# Mutating a minibinder against a fungal complex I assembly factor

The surface covered by the binder combined a strand face, offering hydrophobic side chains and backbone hydrogen-bonding groups, with a neighboring helical patch. It belonged to NADH dehydrogenase [ubiquinone] 1 alpha subcomplex assembly factor 3 from Ceratocystidaceae, possibly just one domain of that protein.

Target sequence: MGSLDVLGNLPVPGSSVTTCTPRGFKLHNGKMTDNGDAIMMFSDHVVRWRPWEHKKMGGHMRILNDKGQLDLPEEVFGVFDVMWPRPDMIIFGSGPSIAPMSPAMRDVFVRLGIRVDVLDTRNAAAQYNLLATERGVEAIAAALFPMGWKDGVGAENA

Starting binder, 66 residues: QTIKEILKLWAKIFKKNLGKLEVINATEEEIKELIEIFEKIEDSPEQKELMKEMLKEIYGIDIEDF

Predicted starting complex, target first:
Amino acid sequence: MGSLDVLGNLPVPGSSVTTCTPRGFKLHNGKMTDNGDAIMMFSDHVVRWRPWEHKKMGGHMRILNDKGQLDLPEEVFGVFDVMWPRPDMIIFGSGPSIAPMSPAMRDVFVRLGIRVDVLDTRNAAAQYNLLATERGVEAIAAALFPMGWKDGVGAENA
Amino acid sequence: QTIKEILKLWAKIFKKNLGKLEVINATEEEIKELIEIFEKIEDSPEQKELMKEMLKEIYGIDIEDF
């Protein structure tokens, strides 16, 4: 066992996503969600994330603004206000289709010093797995909506 | 200590009511360590009660009252 396999020798984080389903996610450790909840990952934690329940979300399941941009209020990212150290980067999964991020939401992460990338959720999960493995779970965060997400409806019945 | 700093982070999140963030990937070892640290913490009764609520909400750990 002396050969170097750069990709094969890195331990897989417990927060790695093995499967993206219409209603949720299956993790490397076998745990899963299946109820339409989004998930957020930071510091190797995976948490259920329901930003639509925040009072600033107006009581609906919309994550896109009228221009089709991902546009969530800063309050649903409050964990990053209290974290130290903060991740270098957060990867967003916008559901089955990629959406650009609104300027207002992008400004939140500029203020926090966190770089942002947005992908469809399947590609976002794959990118998270790669980057968290290579750079460490302290450096990379993610926030993923399920692949069955339909804006205004959610993913609970997908 | 990593677990102790994790508890401080979650206490801040819980105290500031930053939404319900239920951890879904905690291992049995991490749960044991959290309980062990809770039992050793020399805090006021008010702080211990807050930590009990936090452990129940975030990790699903039910610490029995006596």
């Amino acid at each position: 066992m002396g050969s170097l396999d750069v990709l094969g020798n890195l331990p897989v984080p417990g927060s790695s996503v093995t499967t993206c389903t219409p209603r949720g996610f299956k993790l490397h450790n076998g745990k899963m969600t299946d109820n339409g909840d989004a998930i957020m990952m930071f510091s190797d934690h995976v948490v259920r994330w329901r930003p639509w329940e925040h009072k600033k979300m107006g009581g609906h399941m919309r994550i896109l603004n009228d221009k089709g941009q991902l546009d969530l209020p800063e309050e649903v990212f409050g964990v990053f206000d209290v974290m130290w150290p903060r991740p270098d980067m957060i990867i967003f999964g916008s559901g089955p289709s990629i959406a650009p991020m609104s300027p207002a939401m992008r400004d939140v992460f500029v203020r926090l010093g966190i770089r942002v990338d947005v992908l469809d959720t399947r590609n976002a999960a794959a990118q998270y797995n790669l980057l968290a493995t290579e750079r460490g779970v302290e450096a990379i965060a993610a926030a993923l909506f399920p692949m069955g997400w339909k804006d205004g409806v959610g993913a609970e019945n997908a | 200590q990593t677990i102790k700093e994790i508890l401080k982070l979650w206490a801040k999140i819980f105290k500031k009511n930053l939404g319900k963030l239920e951890v879904i990937n905690a291992t049995e070892e991490e749960i044991k360590e959290l309980i062990e640290i809770f039992e050793k913490i020399e805090d006021s009764p008010e702080q211990k009660e807050l930590m009990k609520e936090m452990l129940k909400e975030i990790y699903g750990i039910d610490i029995e009252d006596f």

All structures and outcomes here were computed, not measured, so each effect on binding is at best a plausible prediction. Each trial mutated the baseline, meaning the best design so far, and was compared with it.

## The first helix and nearby loop

Trial 1 was W10F/I13V/L18F. The binder's Trp10 had rested on the target's Phe42, His45 and Val47, its Ile13 on target Val79, and its Leu18 on target Gly78 and Val82. The calculation disfavored the combination. No reliable binding pose emerged, and the three mutations could not be judged separately.

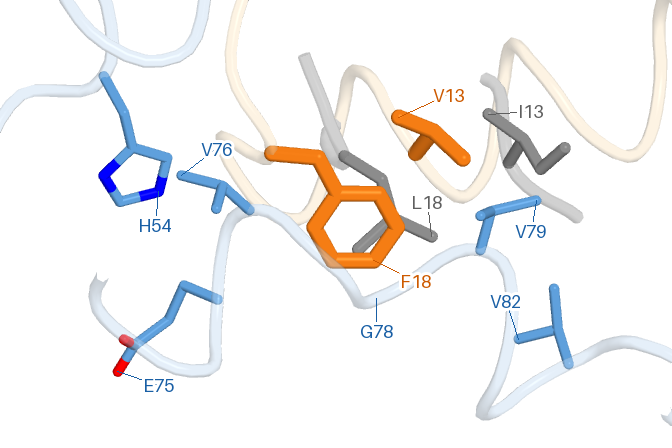
L18F and I13V near target Gly78, Val79 and Val82, with old side chains gray, new ones orange and target residues blue. Dashes in these pictures mark polar contacts in a single prediction; the text follows the consensus of the predictions, so the two can differ.

Trial 2, W10F/V23Y, paired the same ring change with a replacement for binder Val23, which only grazed target Val46 and Val47. This too was disfavored. The binder's placement was uncertain, perhaps because tyrosine was too large for that loop position.

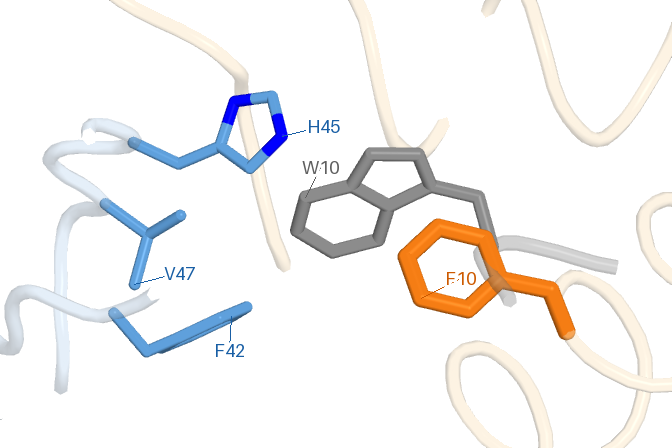
W10F, overlaid on the baseline pose, with target Phe42, His45 and Val47.

In trial 3, I6V/W10F shrank two binder side chains that both touched target His45. The calculation strongly favored the pair, and it became the baseline. Val6 and Phe10 kept their predecessors' contacts, while binder Gln1 gained a hydrogen bond to target His45. Smaller groups may have let the helix settle better, but since W10F had also appeared in two disfavored variants, it could not take the credit alone.

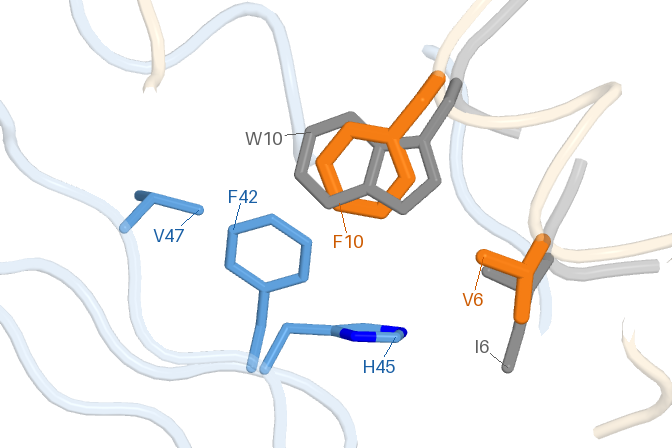
W10F and I6V beside target Phe42, His45 and Val47.

## The loop across the strand and helical patch

Trial 4 introduced I24Q/N25Y. Binder Ile24 had nestled against target Leu27, Val46 and Arg48, with a backbone hydrogen bond to Val46. Binder Asn25 had touched target His45 and Val46 and hydrogen-bonded to the backbone of target Asp44 and Val46. The variant was strongly disfavored and could not be placed with confidence. Losing either a hydrophobic anchor or a compact hydrogen-bonding group could have been responsible.

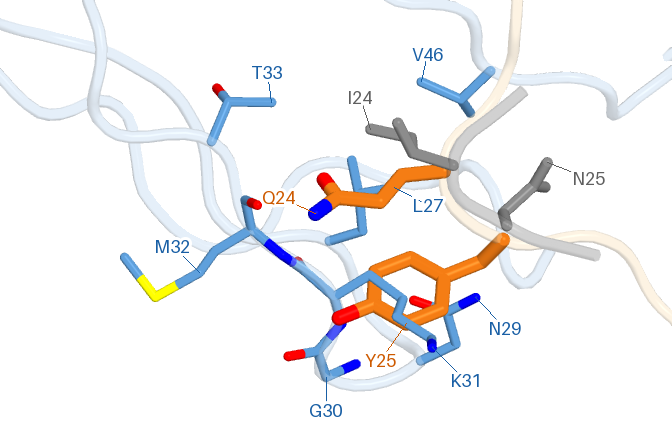
N25Y and I24Q, overlaid on the baseline pose, with target Leu27, Lys31 and Val46.

Trial 5, V23A/N25Q, trimmed the binder's lightly engaged Val23 and lengthened its strand-bonding Asn25. Again the calculation went heavily against the change, leaving no dependable pose. Glutamine retained an amide, but its extra carbon may have spoiled the hydrogen-bond geometry; the alanine might also have contributed.

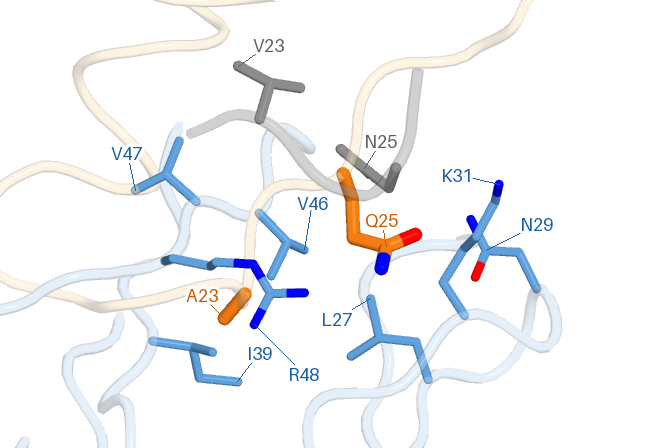
N25Q and V23A, overlaid on the baseline pose, with target Val46, Val47 and Arg48.

L18Y stood alone in trial 6, replacing the binder leucine that lay on target Gly78 and Val82. It was strongly disfavored, and the complex became uncertain. A rigid aromatic ring probably fitted poorly against that helix, consistent with trial 1.

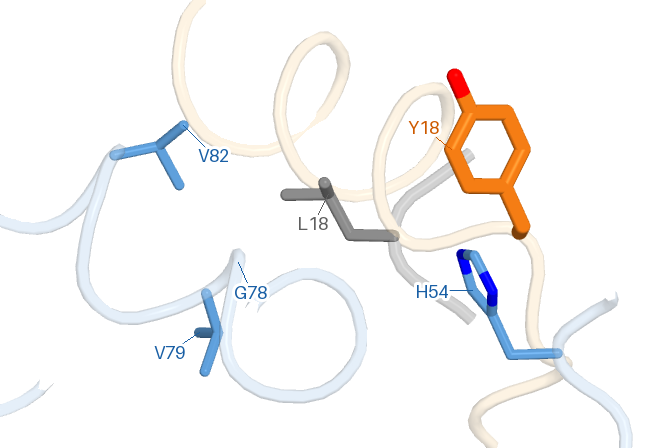
L18Y, overlaid on the baseline pose, with target Gly78, Val79 and Val82.

Trial 7, F10R/L18M, changed the same leucine along with binder Phe10, which covered target Phe42, His45 and Val47. The calculation disfavored it by a wide margin and found no convincing pose. Burying arginine's charge in a largely nonpolar patch was a plausible cost, though methionine's effect was not isolated.

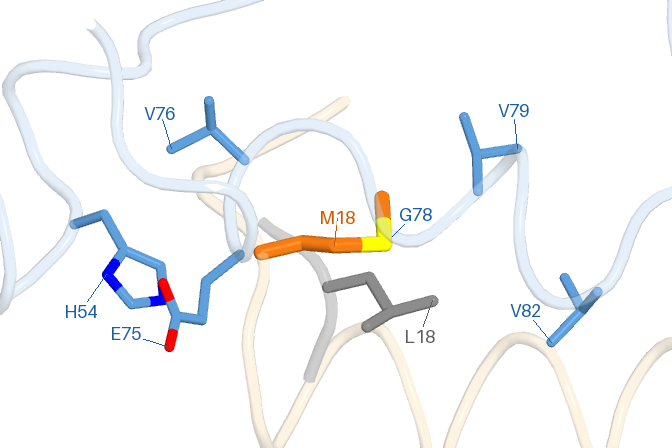
L18M near target Gly78, Val79 and Val82.

Trial 8 made the single mutation E22G. Binder Glu22 had engaged target Arg48 through packing, a salt bridge and a backbone hydrogen bond. Glycine was heavily disfavored, with no trustworthy placement. It could form no salt bridge, and its flexibility probably loosened the backbone pairing as well.

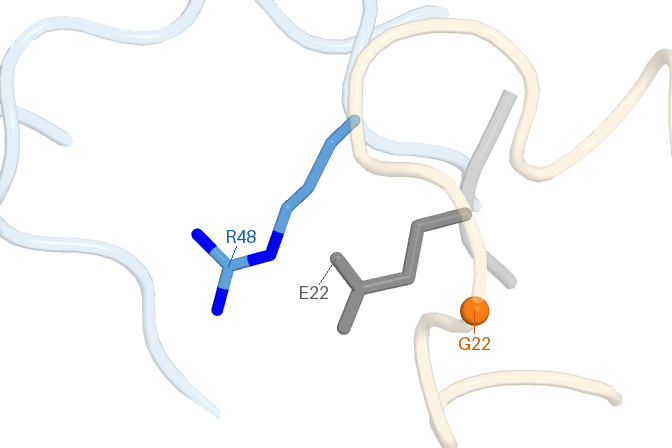
E22G, overlaid on the baseline pose, with target Arg48.

Trial 9 combined K20W/E22M/I24Q. Binder Lys20 had sat near the like charge of target Arg50, while binder Glu22 and Ile24 gripped target Arg48 and its surroundings. The result was strongly disfavored and lacked a reliable pose. Any relief from repulsion was presumably outweighed by losing the salt bridge and hydrophobic packing.

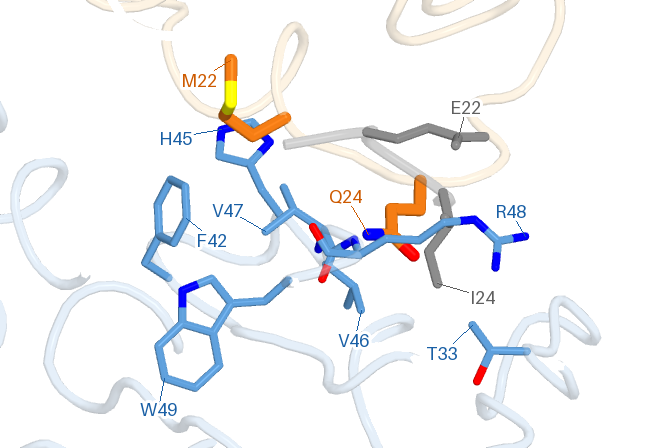
I24Q and E22M, overlaid on the baseline pose, with target Val46, Val47 and Arg48.

With V23L/I24E, trial 10 enlarged the binder's peripheral Val23 and put a charge where Ile24 met target Leu27, Val46 and Arg48. The calculation strongly disfavored this, and the binding mode was unresolved. Despite the nearby arginine, glutamate may have suited its nonpolar neighbors poorly.

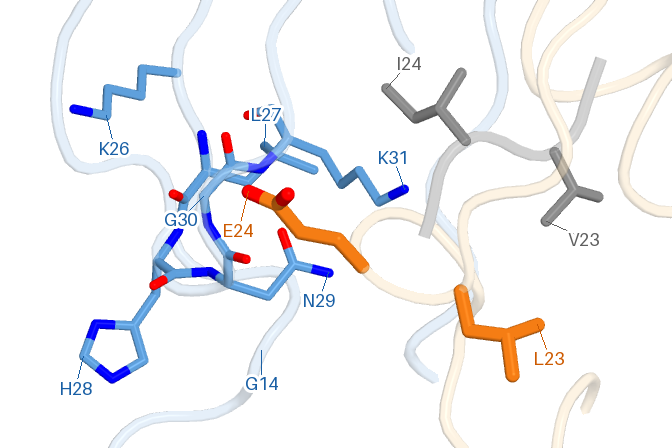
I24E and V23L, overlaid on the baseline pose, with target Leu27, Asn29 and Lys31.

## The turn after the first helix

Trial 11 was L18D/G19M/Q47E. Of the three binder residues, only Leu18 had steady contacts, with target Gly78 and Val82. The calculation favored the set, and all three mutations were carried forward. Binder Met19 now lay against target Arg50, Pro51, His54 and Val76. Binder Asp18 touched target Glu75 and made a backbone hydrogen bond to target His54, although it sat near the like charge of target Asp81. Binder Glu47 stayed out of contact.

Elsewhere, binder Ile13 reached target Phe42, binder Lys16 shifted from target Val82 to Gly78 and Asp81, and binder Phe10 lost target Val47. Methionine's new packing was a plausible source of the gain, but no variant isolated it.

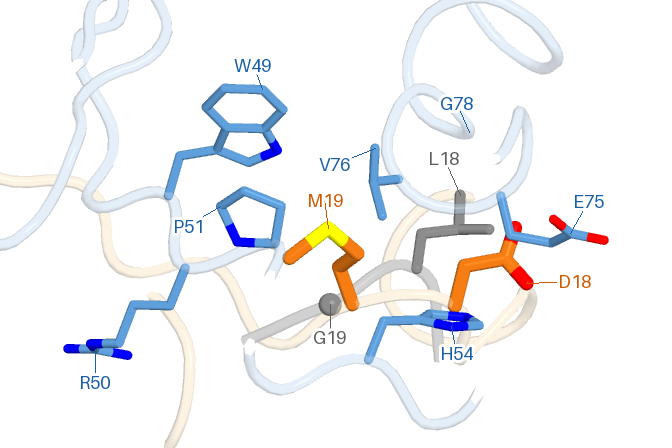
L18D and G19M with target Arg50, Pro51, His54, Glu75 and Val76.

Trial 12, N17G, replaced a binder asparagine with no steady target contact. Glycine was favored by the calculation and joined the baseline. It made no steady contact either, so the interface offered no explanation; it may have eased the turn out of the helix.

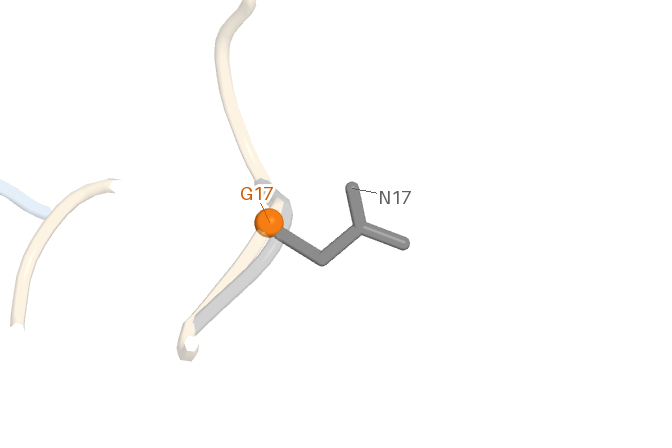
N17G, with no target residue close enough to draw.

Trial 13 tested K12M/M19W/Y59T. Binder Lys12 had leaned on target Val82, binder Met19 had occupied the patch around target Pro51, and binder Tyr59 had brushed target His45. The trio was strongly disfavored, with no credible pose. Tryptophan may have overfilled a site that accommodated flexible methionine, though the other mutations remained suspects.

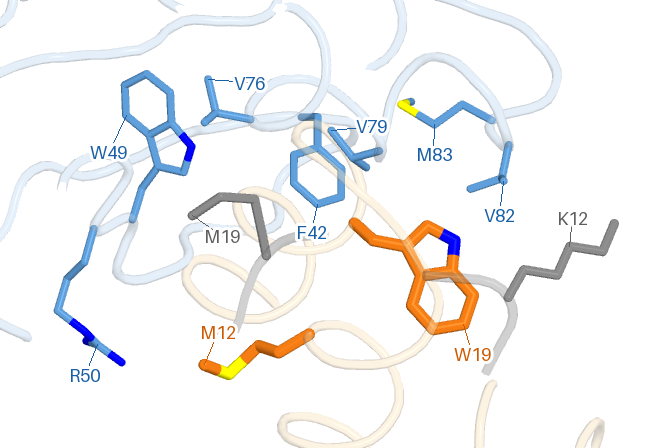
M19W and K12M, overlaid on the baseline pose, with target Arg50, Val76 and Val82.

## The hydrophobic contacts of loop and helix

Trial 14, L21M/V23T/I24V, altered binder Leu21, which rested on target Val47, along with the marginal Val23 and the strand-bound Ile24. Modest as these changes were, the calculation strongly disfavored them and could not place the binder reliably. The loop seemed sensitive to shape as well as polarity.

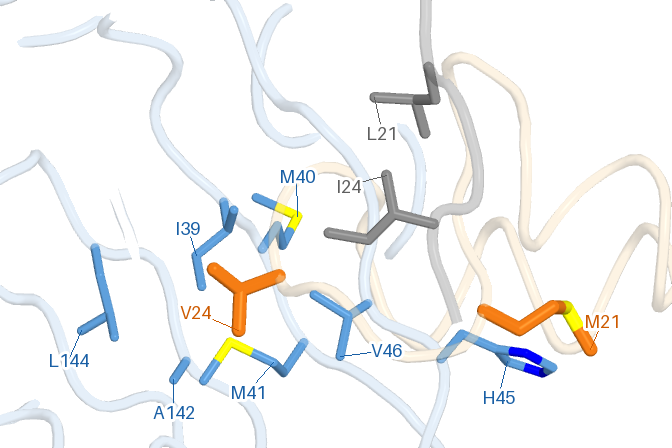
I24V and L21M, overlaid on the baseline pose, with target Ile39, His45 and Val46.

In trial 15, L9Y/K12Y/L21M replaced binder residues touching target Met83, Val82 and Val47, respectively. This variant was heavily disfavored. All three contacts survived, with binder Tyr9 adding target Val82 and binder Met21 adding target Phe42. However, binder Gln1 traded its hydrogen bond to target His45 for a backbone one to target Glu138, and binder Ile13 and Lys16 lost target Phe42 and Gly78, respectively. The bulky rings may have displaced the helix.

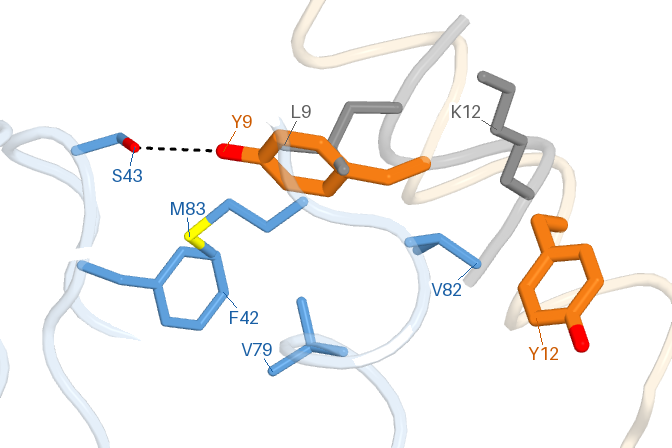
L9Y and K12Y with target Phe42, Val82 and Met83.

Trial 16, V6G/Y59F, changed two binder neighbors of target His45: Val6 had packed against it and Tyr59 had skimmed it. The calculation disfavored the pair. Gly6 scarcely reached the histidine and Phe59 lost contact. Binder Leu9 gained target Phe42, but binder Gln1 lost its hydrogen bond and binder Met19 lost target Arg50. Glycine probably removed useful packing and may have weakened the helix.

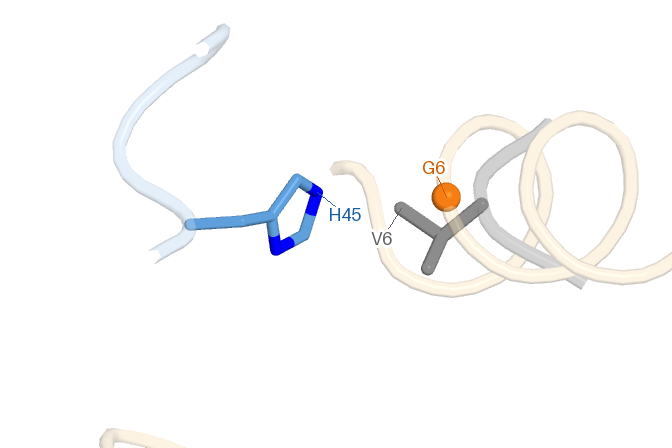
V6G beside target His45.

Trial 17 was F10L/D18K/M19N. Binder Phe10 had contacted target Phe42 and His45, binder Asp18 target His54 and Glu75, and binder Met19 the patch around target Pro51. The combination was strongly disfavored, and its pose was uncertain. Losing an aromatic ring, reversing a charge or making the methionine site polar could each have contributed.

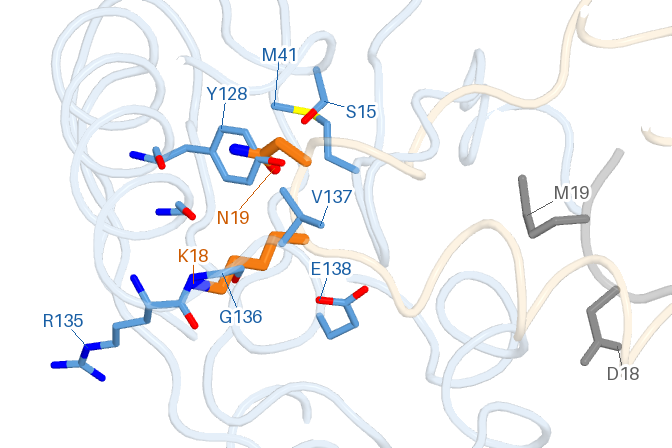
M19N and D18K, overlaid on the baseline pose, with target Tyr128, Arg135 and Glu138.

## The whole interface

The best design came from trial 12 and carried I6V/W10F/N17G/L18D/G19M/Q47E. The calculation strongly favored it over the start, and its predicted interface was confident.

Final binder: QTIKEVLKLFAKIFKKGDMKLEVINATEEEIKELIEIFEKIEDSPEEKELMKEMLKEIYGIDIEDF

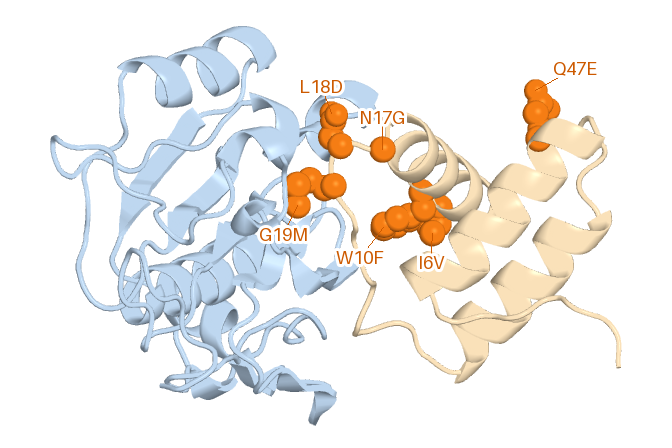
The final complex, with the target pale blue, the binder pale orange and mutated side chains as orange spheres.

Along the binder's helix, the predictions favored moderately sized hydrophobic groups: Val6 and Phe10 at target His45, with Phe10 and Ile13 at target Phe42. Binder Leu9 and Lys12 covered target Met83 and Val82, and binder Lys16 formed a salt bridge with target Asp81. In the turn, the predictions favored glycine at position 17 and, introduced together, aspartate at 18 and a flexible methionine at 19 beside target Pro51 and Val76.

Along the target's strand, the predictions favored keeping the binder's loop intact: Leu21 on target Val47, acidic Glu22 at target Arg48, hydrophobic Ile24 on target Leu27 and Val46, and Asn25's short amide against the target backbone. The clearest things to avoid were tyrosine at binder position 18 and glycine at 22, each tested alone. Evidence from combined mutations also argued against polar residues at 24, a charge at 10 and added aromatic bulk at 9, 12 and 19.